Q: The target is Rab-like protein 5 from Polyphaga.

Target sequence: MPRYKAKILIIGPINSGKSTLANFLCDLNITLPQNIRPTKGLRILEYDVGGSRSEIDVQLWDASGDDKYSSFWPVFRKNTDGVVFVYSQEDDFGVRKLDLMYNYFVTQPNLSPRACLVCAMHSEEINAKLSSTFSKVSQITVNLESQGEKFRQDFSKYVVSVVNTTINK

Starting minibinder: MDKAKFEVELTPPRKDVERETLTFREDEDAYVGEFLGPDLTVRFRADSNGSAKENAKELFDIVKEVSRER

Folding the sequences together gives this model.
């Protein structure tokens, strides 16, 4: 049975909710404990996406969006197979930072837009204010409290897409 | 199942570090490592379950490569 590995970077503006999203995917049933409250810049988490004929080992790089860690962007980018952009529709200023992140993490290393995903947190509809940079990138709404299993299914499909971009080159 | 959880401490560059130092150790319930270089300082602590060693090695290989490109 074939096993694939996918390194997926999760990035977005500070306070976008990306760590909560990563916790949910990895079945961390509680909010991260208070004892890891000081932001340290990066978490690496693992989980599996599996079917009857293959398994995908997903390595999630939950990277801080704080500007003080921007000097570590080369570390976050190296050997990354897919990029997930997380933003809150309540933060119009955070949305503008996504263009800089896309250029560095996707355009410069020439990743396929199919290896990318945009997650609009706490939203009922996709925010049309994203720039045309994201026009070829899949965008989904995320409501973990009411539609958590939908998100899990959507994200699993995205992971399969990432693997396909690595083996179909 | 037993999946590694891997927190990484990132620190701004320090000019008083003139050479790279890489250390690893395994405590009873954690895998701990440190990379000290002139452009990057990385410290981590991970539980000793799962693929923590592989994740730590990959991270340090990346940090070394990025540091030398500078």

A: All structures and outcomes here are computed predictions, judged at the interface rather than measured.

Q: What does L40W+R70Q do in the binder's loops?

A: It is predicted to be tolerated, without gain, so the starting design stays. Tryptophan keeps leucine's contact with target F72 and also reaches V75. Glutamine loses arginine's faint touch on target P74, and binder K5 leaves target L28.

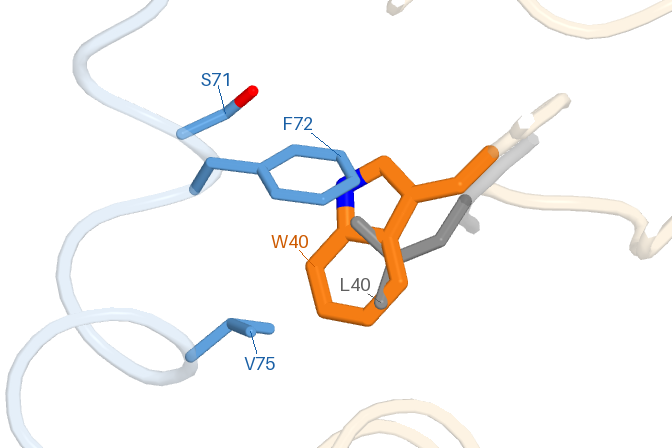
L40W is shown with the old side chain gray, the new one orange, and target S71, F72 and V75 blue. The close-ups each come from a single predicted structure, whose polar contacts are dashed; some don't hold up in repeat predictions, and the text doesn't count them.

Q: What about E7Y+E65D+V66F?

A: Computed binding goes down sharply. Originally, E7 on the binder's first strand meets target R43, while helix residues E65 and V66 respectively form a salt bridge with target K78 and rest against P74 and V75. The variant cannot be placed reliably, and no single mutation can be blamed.

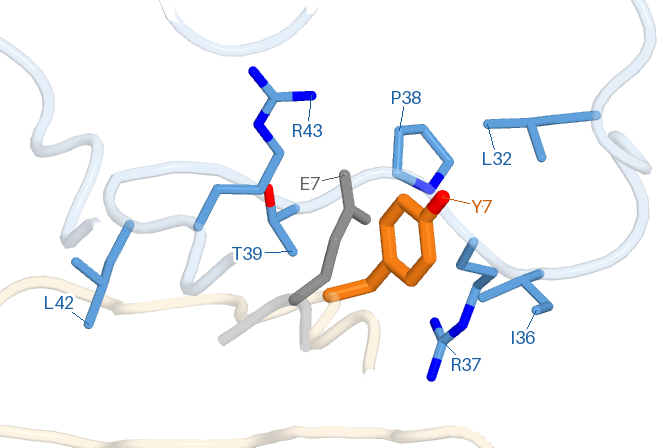
E7Y is shown near target T39, L42 and R43.

Q: And K5E+F6Y, on the first strand?

A: The modelled interface improves, making this the best design so far. Reversing the charge at position 5 creates a salt bridge with target R43. Tyrosine keeps the backbone hydrogen bond to target I44 and adds a hydrogen bond to E46, while binder M1 gains one to target D48. Either mutation could be responsible, and both carry forward.

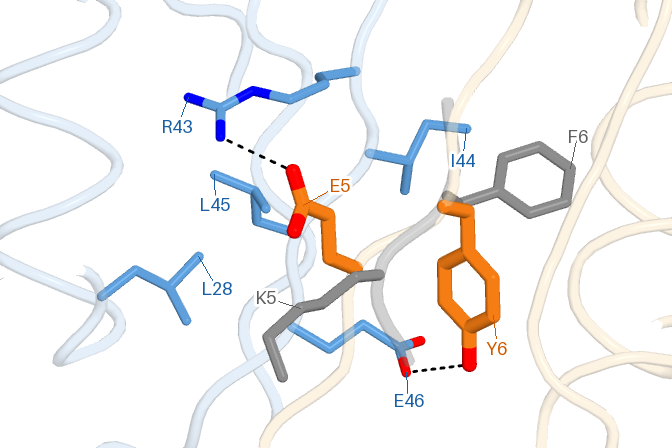
K5E+F6Y appears with target L28, R43, I44, L45 and E46.

Q: How does L22M fare, on the second strand?

A: It is inferior by the score. Neither side chain holds a steady contact with the target. Binder M1 loses its bond to target D48, but the contacts offer no direct explanation.

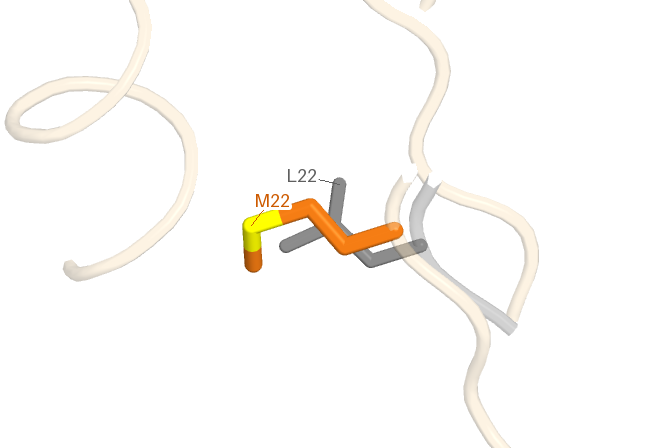
L22M is shown with no target residue close enough to draw.

Q: What happens with L10E, on the first strand?

A: The variant is predicted to bind more weakly. Leucine makes a backbone bond with target K40 and nestles among G41, Y69, F72 and F76. Glutamate trades these for a hydrogen bond to target S71, and the binder shifts. This aromatic patch probably disfavors a charge.

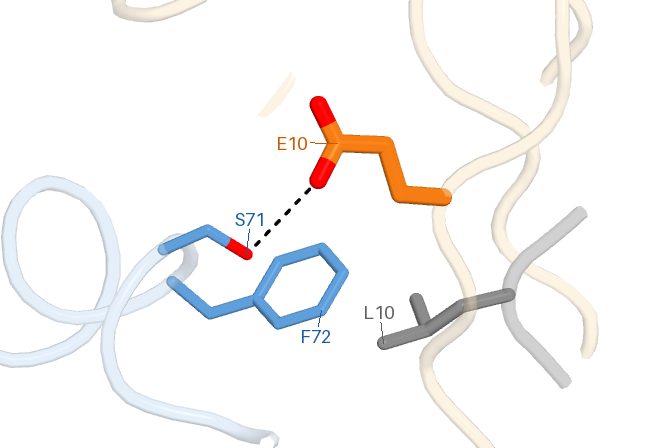
L10E appears beside target S71 and F72, with the old binder laid onto the new pose.

Q: And E9L+L40F+V42L?

A: Computed binding is about level, so these are not kept. Phenylalanine adds target V75 to the loop's contact with F72, but on the strands, position 9 loosens from target K40 and position 42 stops grazing F72. Binder Y6 also loses target E46, so gains and losses may cancel.

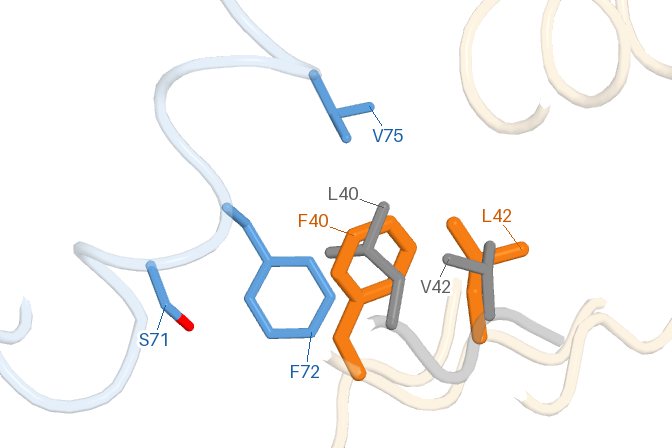
L40F+V42L is shown with target S71, F72 and V75.

Q: What does V66E do in the helix?

A: It is predicted to be severely damaging. Valine lies against target P74 and V75, whereas the variant has no dependable placement. A carboxylate probably suits that nonpolar surface poorly.

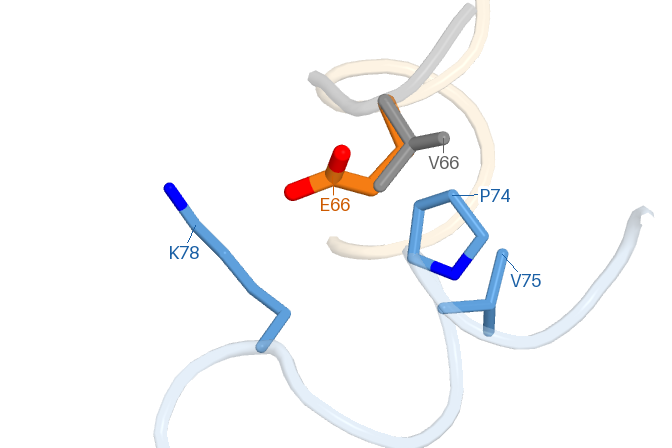
V66E appears near target P74, V75 and K78.

Q: How about E5Y+V63L?

A: The modelled interface deteriorates greatly, leaving the binder's position uncertain. Tyrosine cannot reproduce the salt bridge to target R43, and leucine enlarges a helix residue that only brushes target V75. Lost charge, crowding or both could matter.

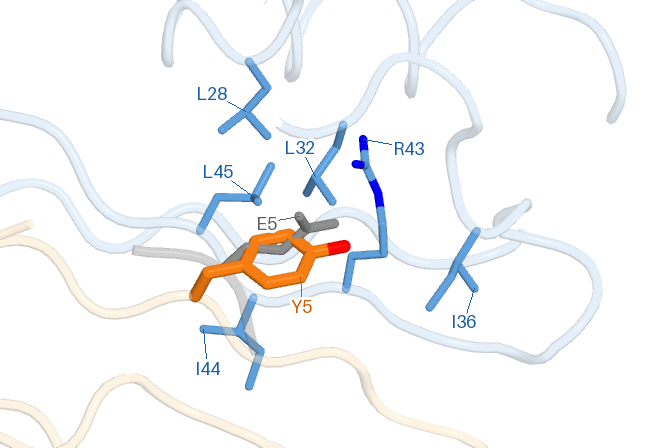
E5Y is shown with target L28, R43, I44 and L45.

Q: And V8A, on the first strand?

A: Computed binding goes down. Alanine retains the backbone bond and contact with target L42 but loses valine's reach to I44. This suggests that side-chain packing contributes beyond the strand pairing itself.

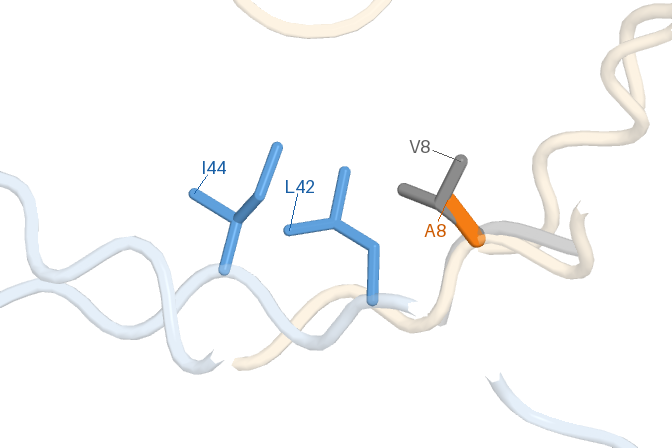
V8A appears beside target L42 and I44.

Q: What comes of S51E, in a loop?

A: It is predicted to be damaging. Serine sits lightly against target E46, so glutamate might bring like charges together, although the variant's placement is too uncertain to confirm that.

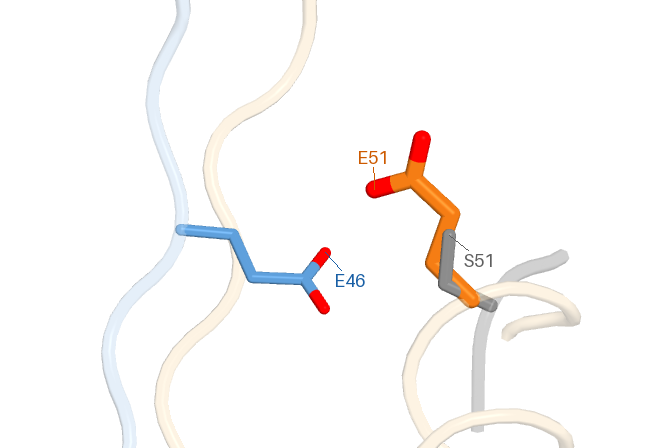
S51E is shown beside target E46.

Q: What about A4L+Y6I, on the first strand?

A: This pair is inferior by the score. Both positions keep their backbone bonds, and leucine adds contact with target E46. Isoleucine loses tyrosine's contact and hydrogen bond with that residue, and binder V8 leaves target I44. The two mutations' effects are not separated.

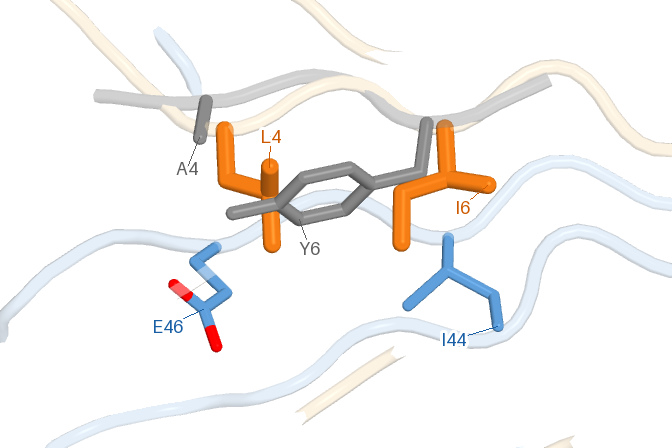
A4L+Y6I appears with target I44 and E46.

Q: And Y6L alone?

A: It is predicted to be tolerated, leaving the best design so far unchanged. Leucine keeps the backbone bond and packing with target I44 but gives up E46, while binder N55 gains contact with target I44. Tyrosine's hydroxyl therefore seems dispensable.

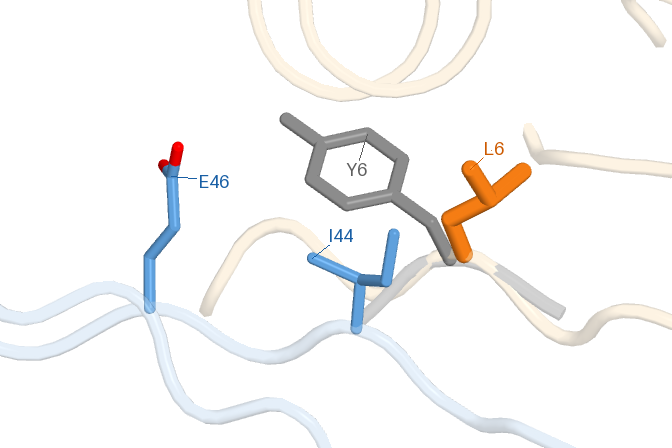
Y6L is shown near target I44 and E46.

Q: How does V66Y fare?

A: Computed binding drops steeply, and no trustworthy arrangement emerges. The spot that valine occupies against target P74 and V75 may be too tight for an aromatic ring, which would also fit the variant containing V66F.

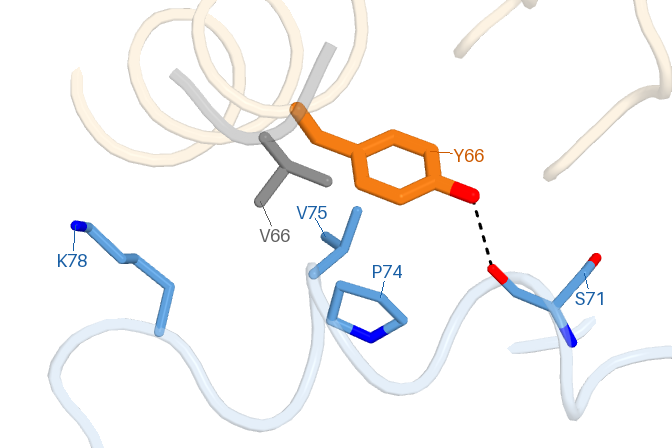
V66Y appears with target S71, P74, V75 and K78.

Q: What does M1Q+K3D do at the binder's N-terminus?

A: The variant is predicted to bind far more weakly. Beforehand, methionine meets target E46, D48 and D57, and lysine hydrogen-bonds to the backbone of target C26 and D27. The new contacts are uncertain, but added negative charge near an acidic patch is one plausible cause.

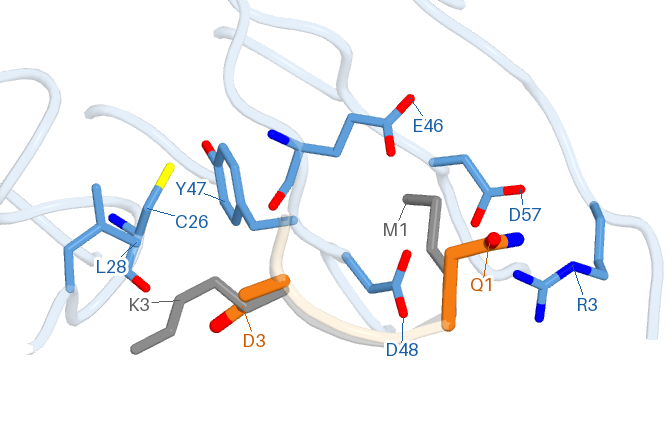
M1Q+K3D is shown with target C26, L28, E46, D48 and D57.

Q: And Y6I+T11S+S48K?

A: It is far superior by the score and becomes the best design so far. Isoleucine keeps the backbone bond to target I44 but loses tyrosine's side-chain contacts. Strand position 11 still only grazes target F72, and the binder's loop position 48 still has no steady partner. Binder K3 and A4 gain contacts with target E46, but these hardly explain so large a gain, and no mutation can take sole credit.

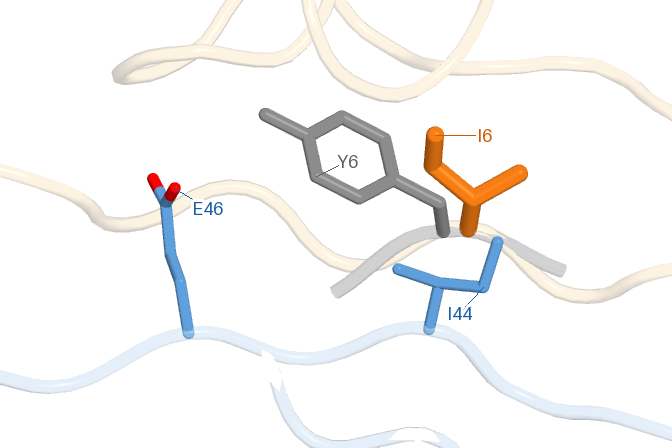
Y6I appears beside target I44 and E46.

Q: What about L10I+G50R?

A: The pair is predicted to be highly damaging. Isoleucine keeps leucine's target partners, while arginine loses glycine's slight touch on target E46 from its loop. Binder K3 and A4 also lose some contact with that residue. These small changes leave the size of the drop unexplained.

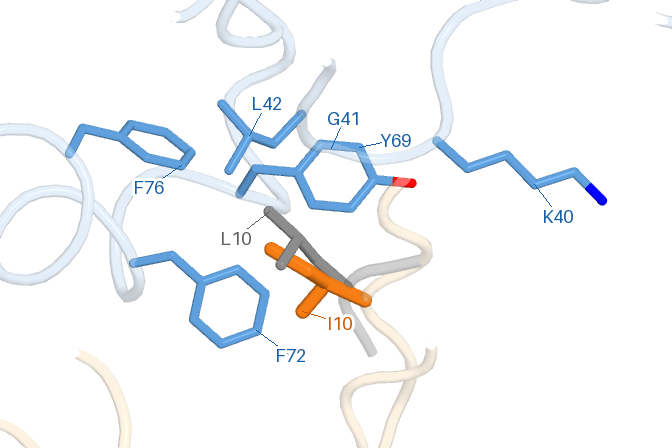
L10I is shown among target K40, G41, Y69, F72 and F76.

Q: And D2P, in the loop before the first strand?

A: It is predicted to be advantageous and is kept. Aspartate has no steady partner, whereas proline rests against target C26 and L28, and binder M1 gains a backbone bond with target C26. Proline's rigid, nonpolar ring may settle the terminus, even though binder K3 now lies near the like charge of target R3.

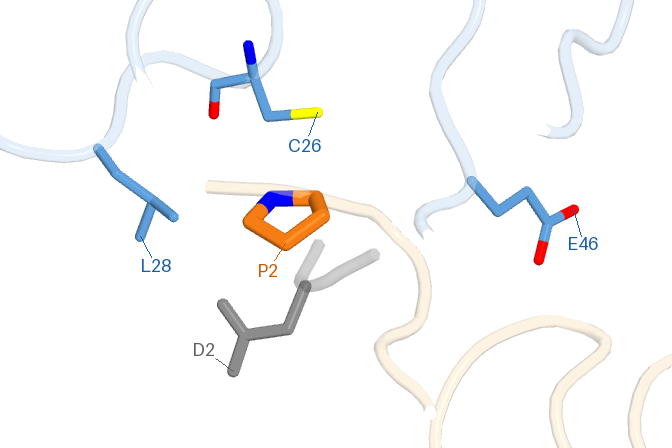
D2P appears with target C26, L28 and E46, with the old binder laid onto the new pose.

Q: Which design is best overall?

A: The one carrying D2P+K5E+F6I+T11S+S48K, which has a confidently modelled interface and is predicted to bind far more tightly than the start.

Its sequence: MPKAEIEVELSPPRKDVERETLTFREDEDAYVGEFLGPDLTVRFRADKNGSAKENAKELFDIVKEVSRER

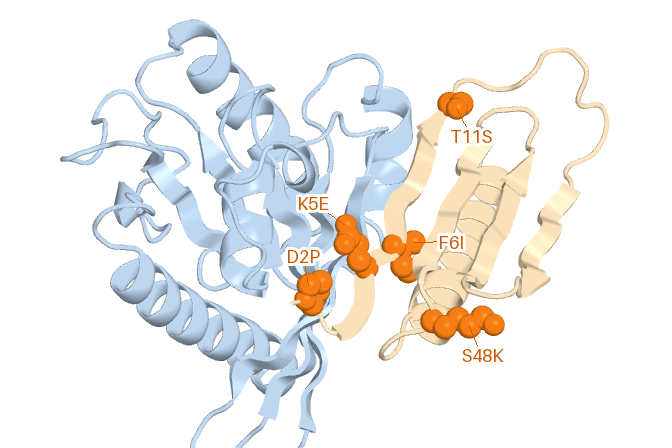
The whole complex shows the target pale blue, the binder pale orange, and side chains that differ from the start as orange spheres.

Q: What does this target want from a binder?

A: The predictions favor a strand whose positions 4, 6, 8 and 10 pair with the backbone of target E46, I44, L42 and K40. They favor glutamate at 5 for target R43, a sizeable hydrophobic residue at 6, valine over alanine at 8, and leucine at 10 for the aromatic patch. Proline suits position 2, and lysine at 3 ends up forming salt bridges with target E46, D48 and D57.

On the binder's helix, nonpolar L59, I62, V63 and V66 cover target W61, P74 and V75, while binder E65 and E69 pair with target K78. Of these, only position 66 is varied alone, and compact valine is preferred. The predictions argue against charge or aromatic bulk there, against glutamate at binder positions 10 and 51 and, less certainly, against an acid at 3.